# Designing a minibinder for a Trinickia terrae immunity protein

How can a small protein grip a surface that offers carboxylates, prolines and polar backbone groups side by side? Each charged or polar group it covers gives up water and needs a new partner, while nonpolar groups need a close fit. This is the problem posed by a site on immunity protein 22 of a polymorphic toxin system from Trinickia terrae.

The target sequence, which may be one domain of the protein: MYRRAFNMKNHSDMREGGVFSVWIGQYRTEEALDEYMSGQWTRDFGFAIDPLDPPEFNLAEEGDCQLDALVAEMSSGDRLKGGLAAATTAHPLPKAACVLVFYNFRYDTALRARRTRGDMEFFGVFPYG

The starting 77-residue minibinder: MLEEIIRKILRKRGEPRNSDTPIRIEPNGEVVIIPRPPIQEHVSKEDFKKFIRKQLKKYGIEVPSLRVEYKPYREEV

Structure prediction before any mutation:
């Protein structure tokens, strides 16, 4: 029995002004990240990325960087960093090789596969700072 | 070469590799970018200009003037 229509959301169903959704991962090149996002992503997180509303990414130049340093370089970096700081308890943010940010988007964690295969993890949904 | 670097930067904002985002480099050295609607909807002009300048600086590039225009993309009539 297939229940696709009433148990699935697409990208546009999760649009929501005022928040952003964050993934962190271990992909070190744009090519590896793009290949993942074009393939395994949908199986891991339960929705296809809308090519008309794609996420922004950043990659650590060397090793892993703390999440706040990675988002600070992104196009709304001050607001992203502010939002993360306001919502996070008093401990250092994780380190990662890459970050993805979906702007104005509230990810529905019910769509996440029980066991993901890619080197990407959903970190959370945050209001802008 | 400058245009190519800017397109590389725009890929970080999710633009496809074959993006035709208008990028002009005027004779006076001014760079003009008309980003696609998702950028216009999600990011203020001020933040986008700051982002572009910050990213270009990582390549050792400093443009004398940067203009960002937010306007509807029109279909050819």
């Amino acid at each position: 029995m297939y229940r696709r229509a009433f148990n699935m959301k697409n990208h546009s169903d999760m649009r929501e002004g005022g928040v952003f959704s964050v993934w962190i991962g271990q992909y070190r090149t744009e090519e590896a990240l793009d290949e993942y996002m074009s393939g395994q992503w949908t199986r891991d997180f339960g929705f296809a990325i809308d090519p008309l509303d794609p996420p922004e990414f950043n990659l650590a130049e060397e090793g892993d960087c703390q999440l706040d340093a990675l988002v600070a370089e992104m196009s709304s970096g001050d607001r992203l960093k502010g939002g993360l700081a306001a919502a996070t308890t008093a401990h250092p943010l994780p380190k990662a090789a890459c970050v993805l940010v979906f702007y104005n988007f509230r990810y529905d964690t019910a769509l996440r596969a029980r066991r993901t295969r890619g080197d990407m993890e959903f970190f959370g949904v945050f209001p802008y700072g | 070469m400058l245009e190519e670097i800017i397109r590389k930067i725009l890929r970080k904002r999710g633009e496809p590799r074959n993006s035709d985002t208008p990028i002009r480099i005027e004779p006076n050295g001014e760079v003009v970018i008309i980003p696609r609607p998702p950028i216009q909807e999600h990011v203020s002009k001020e933040d986008f200009k700051k982002f572009i300048r910050k990213q270009l600086k990582k390549y050792g590039i400093e443009v004398p003037s940067l203009r960002v225009e937010y306007k509807p993309y029109r279909e050819e009539v």

All structures and outcomes here come from computer models, with no experimental test. Every change is made in the binder, and each mutant is compared with the parent sequence, the best design up to that point.

## Helix 2 and the loop after helix 1

In helix 2, P38 rests against target D53, while H42 hydrogen-bonds to target D53 and N104 and contacts Y103. Is the P38→M, H42→S mutant predicted to bind less well than the starting design?

Result: No, it is predicted to bind better, and it becomes the parent sequence. M38 still meets target D53, and S42 keeps only Y103. Elsewhere, binder R11, K12 and P16 gain contacts with target D34, N58 and L52, respectively, while helix 3 loses hydrogen bonds to the target backbone. The binder may settle differently, but neither change can be credited alone.

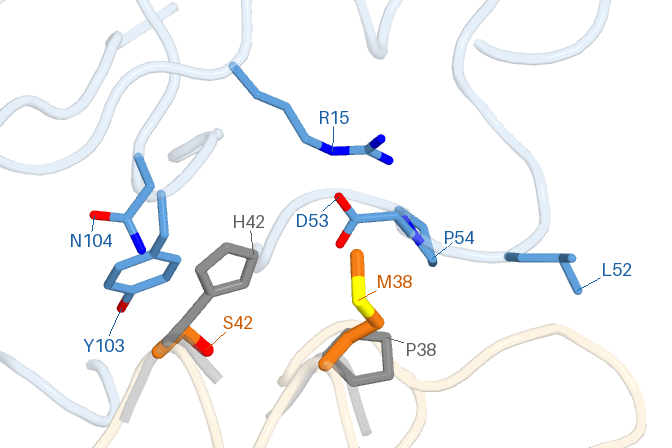
H42→S and P38→M near target D53, Y103 and N104, with old side chains gray, new ones orange and target residues blue. Throughout, dashed lines are the polar contacts of just the one model drawn; a bond that most other predictions lack is treated as absent in the text.

Loop residue G14 lies at the fringe of target P54, P55 and E56. How would G14→H change the modelled interaction?

Result: It would weaken it greatly. H14 presses against the target's P54 and P55, but the contacts just gained by binder R11, K12 and P16 disappear. The loop probably needs glycine's small size or backbone freedom.

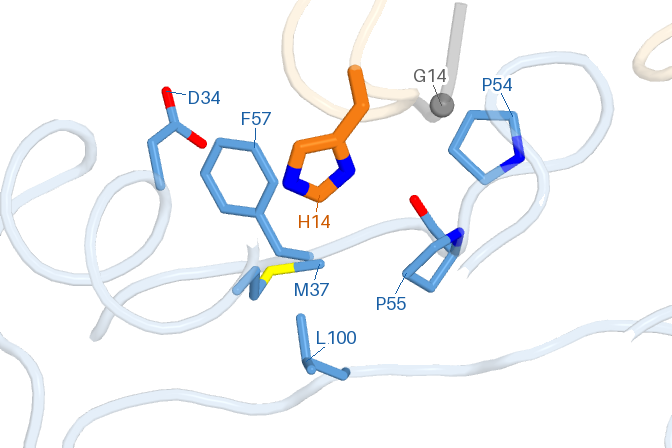
G14→H beside target P54, P55 and F57.

Loop residue E15 grazes target P54, and M38 contacts target D53. Does E15→F with M38→W improve predicted recognition?

Result: No, predicted recognition is far worse, and the binder has no reliable placement. The large rings may be hard to accommodate, though either could be responsible.

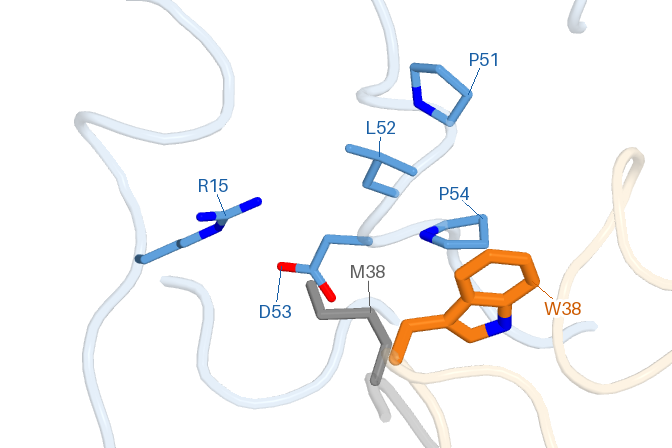
M38→W near target L52, D53 and P54.

## The surface around target E73 and S75

D47, in helix 3, makes only marginal contact with target S75. Is the D47→I mutant expected to bind less well?

Result: Yes, much less well in the model, which finds no dependable binding arrangement. So faint a contact does not explain the loss; the aspartate may matter to the binder's own structure.

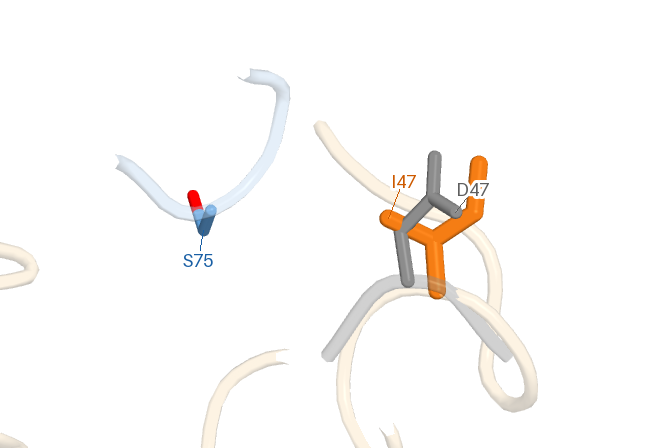
D47→I beside target S75.

Loop residue V43 sits against target S75. How would V43→I affect predicted binding?

Result: It would weaken it. I43 touches the same serine and gains no new partner, so the extra carbon may simply crowd a space that valine already fills.

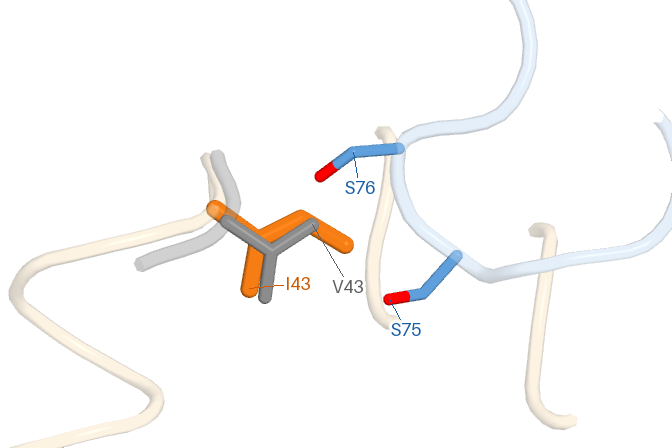
V43→I beside target S75 and S76.

In helix 3, Q55 brushes target E73 and K58 forms a salt bridge with it. Does Q55→L with K58→H confer better recognition in the model?

Result: No, modelled recognition falls sharply, leaving the binder's position uncertain. Leucine and a mostly neutral histidine are plausibly poor company for a carboxylate, but their effects are not separated.

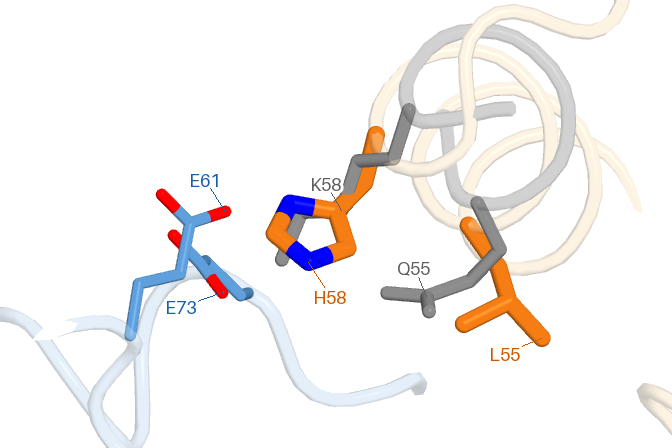
K58→H and Q55→L near target E61 and E73, with the mutant laid onto the parent sequence's pose.

R13, in helix 1, forms a salt bridge with target E56, hydrogen-bonds to S75 and lies against Y103. Binder S42 also touches that tyrosine. Is the R13→N, S42→L mutant predicted to bind less well?

Result: Yes, predicted binding is far poorer, and no convincing complex emerges. Asparagine lacks arginine's reach and charge, a likely cause, although L42 may contribute.

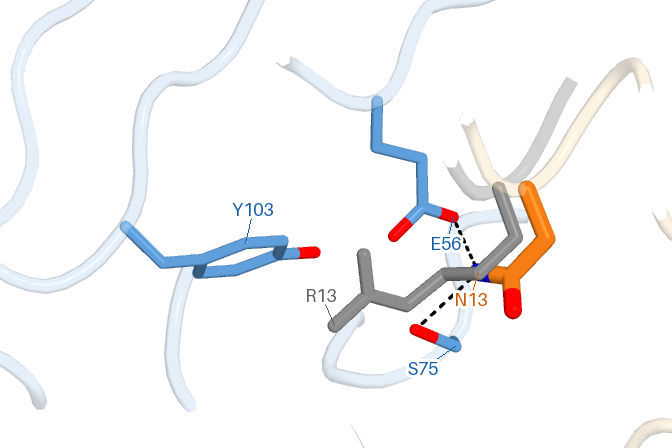
R13→N near target E56, S75 and Y103.

## Target D34 and the patches at L52 and M74

Loop residue R17 forms a salt bridge with target D34, while M38 and S42 contact target D53 and Y103. How would R17→H, M38→Y and S42→M together alter the computed interaction?

Result: They would weaken it. H17 keeps a hydrogen bond to target D34, Y38 moves to L52 and P54, and M42 contacts Y103 and N104. Binder R11, K50 and Q55 gain contacts, but K12 loses target N58 and P16 loses target L52. These losses and the missing salt bridge may outweigh the gains.

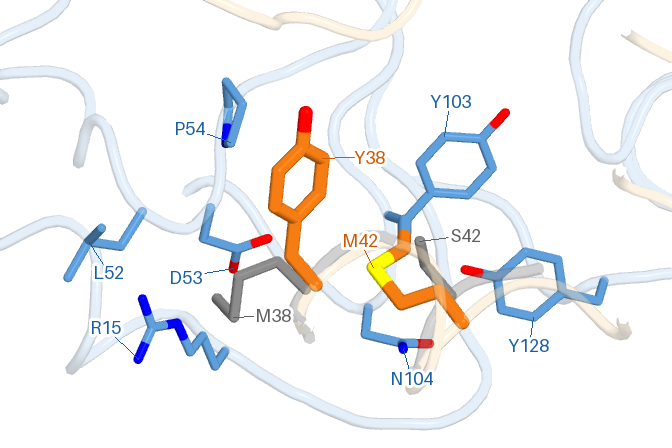
S42→M and M38→Y near target L52, P54, Y103 and N104.

F51, in helix 3, lies against target M74 and S75. Does F51→Y improve predicted recognition?

Result: Yes, predicted recognition improves, and Y51 enters the parent sequence. The ring keeps the same partners. Its hydroxyl may suit these partly polar surroundings, but no new hydrogen bond to the target appears to explain the gain.

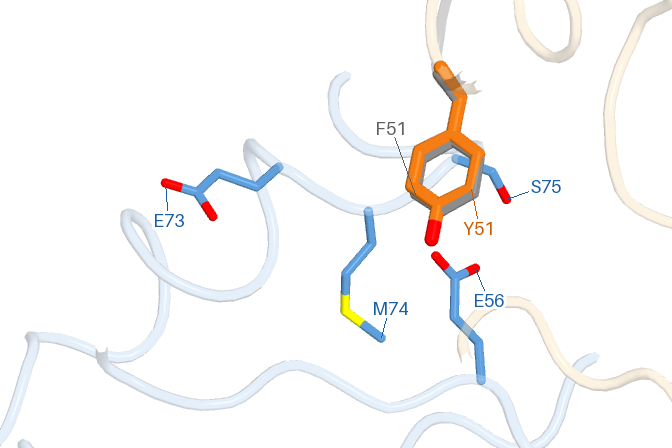
F51→Y beside target E73, M74 and S75.

In the loop, P16 rests on target L52 and R17 pairs with target D34. Is the P16→R, R17→F mutant expected to bind less well?

Result: Yes, its expected binding is much weaker. R16 takes over the salt bridge to target D34, F17 scarcely reaches target P51, and binder M38 adds a contact with P54. Keeping the charge pair is apparently not enough, perhaps because proline's packing and stiffness are gone.

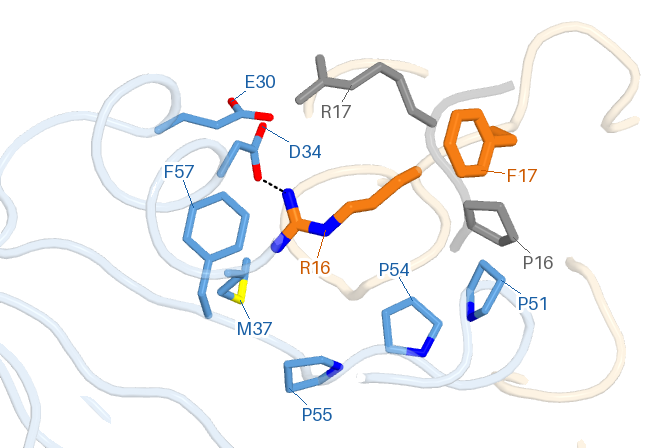
P16→R and R17→F near target D34, P51 and P54.

## Helix 1 and the target strand

R11, in helix 1, forms a salt bridge with target E30. How would R11→V change the modelled interaction?

Result: It likely would make little difference, and the parent sequence stays as it is. V11 only skims target E30 and F57. The salt bridge seems dispensable, perhaps because water satisfies these charges about equally well.

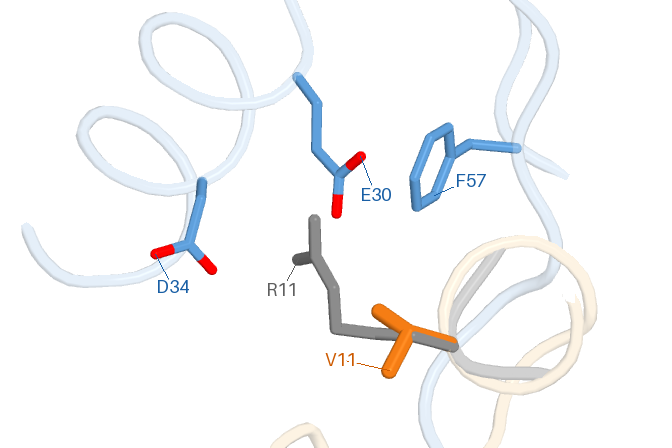
R11→V near target E30, D34 and F57.

R13 still engages target E56, S75 and Y103. Does R13→D confer improved recognition in the model?

Result: No, predicted recognition is far worse, with no trustworthy docking position. Aspartate is short and would bring a negative charge toward target E56. Together with the asparagine mutant, this suggests a need for a long, positive side chain.

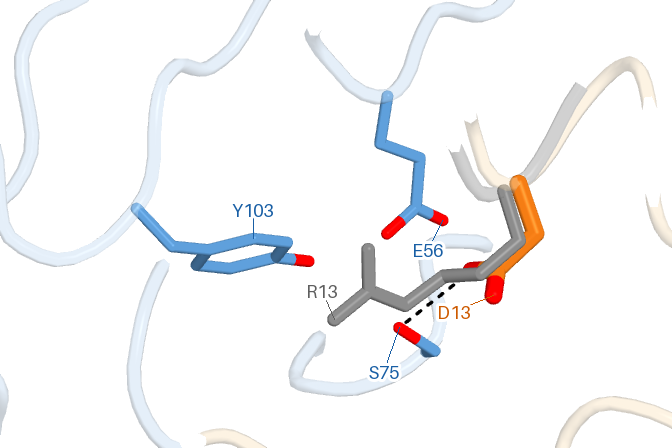
R13→D near target E56, S75 and Y103.

K12, in helix 1, makes a backbone-to-backbone hydrogen bond with target F57, hydrogen-bonds to N58 and lies against both. Is the K12→E mutant predicted to bind less well?

Result: Yes, far less well by prediction, and its placement is unresolved. Glutamate has the same backbone groups, so the side chain is the likely problem, with its reversed charge near an acidic surface.

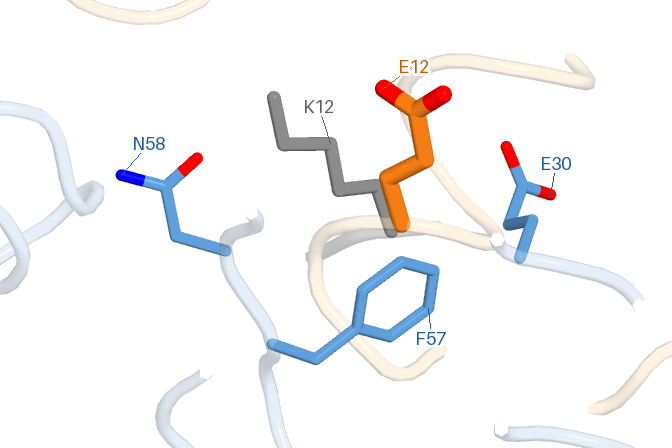
K12→E near target E30, F57 and N58, with the mutant laid onto the parent sequence's pose.

## The flanks and the strand between them

R11 pairs with target E30, M38 touches target D53, and K54 in helix 3 only just reaches target A72 and E73. How would R11→V, M38→P and K54→R together change predicted binding?

Result: They would strengthen it, and all three pass into the parent sequence. V11 grazes target F57, the restored P38 meets D53, and R54 hydrogen-bonds to the backbone of target E73 and M74. Binder R17 also gains packing against target D34. Since R11→V alone made little difference, arginine's bonds to the backbone are an attractive explanation, but the proline could also contribute.

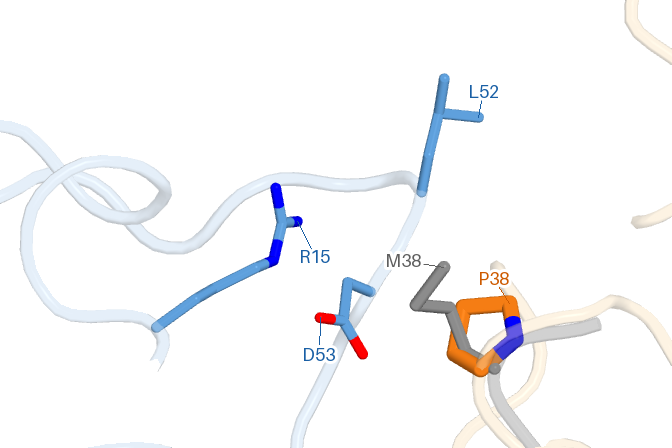
M38→P near target R15, L52 and D53.

P16 lies against target P51 and L52, and loop residue R36 grazes L52. S42 contacts target Y103 and makes a backbone hydrogen bond with S76. Do P16→A, R36→S and S42→N improve predicted recognition?

Result: No, predicted recognition worsens. A16 hardly reaches the target, and S36 has no lasting contact. N42 keeps target Y103 and hydrogen-bonds to N104, but the bond to S76 is lost, as is binder E41's backbone bond to N104. Poorer packing and these lost bonds may share the responsibility.

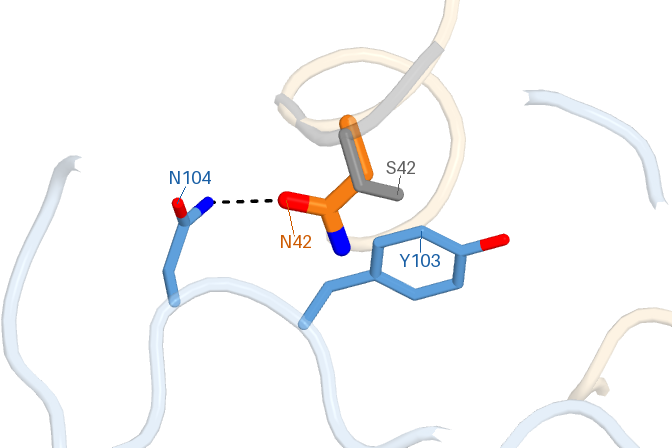
S42→N beside target Y103 and N104.

K12 retains its contacts with target F57 and N58 in the updated parent sequence. Is K12→E expected to bind less well in this setting?

Result: Yes, expected binding is again far weaker. This time the complex can be modelled: E12 keeps the backbone bond and packing with target F57, but loses N58 and sits close to target E30. That supports charge repulsion as a cause in both settings.

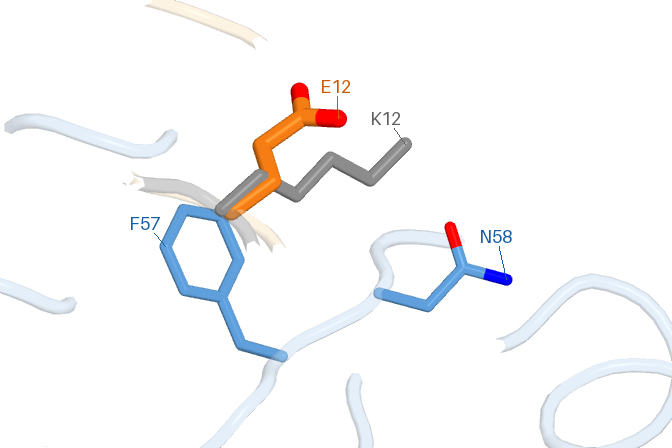
K12→E beside target F57 and N58.

## What the target wants

The best design carries R11→V, H42→S, F51→Y and K54→R. It is predicted to bind far better than the starting design, with a confidently modelled interface.

Its sequence: MLEEIIRKILVKRGEPRNSDTPIRIEPNGEVVIIPRPPIQESVSKEDFKKYIRRQLKKYGIEVPSLRVEYKPYREEV

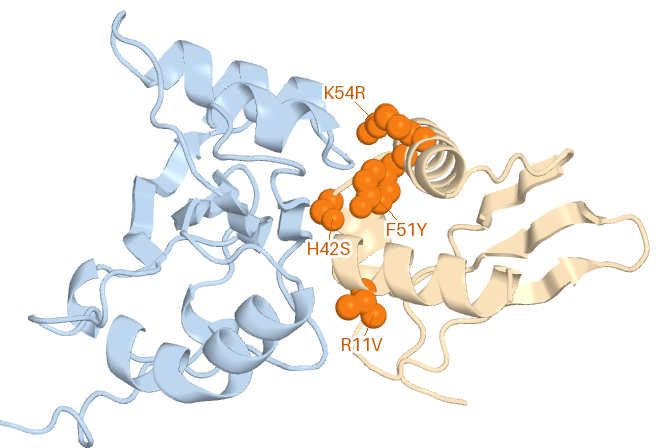
The final complex, with the target pale blue, the binder pale orange and side chains that differ from the start as orange spheres.

The predictions favor long, positive side chains at binder positions 12 and 13: lysine along target F57 and N58, and arginine reaching E56, S75 and Y103. Binder R17 and K58 pair with target D34 and E73, and R54 bonds to the target backbone, though none of these was changed alone. Position 11 can do without its charge.

For fit, the predictions favor glycine at binder position 14, valine at 43 against target S75, and tyrosine at 51 over M74 and S75. With less certainty, they favor proline at 16 against target P51 and L52, and a small serine at 42 beside Y103. They argue against acidic residues at 12 or 13, added bulk at 14 or 43, and isoleucine in place of the binder's D47, however slight its contact with the target looks.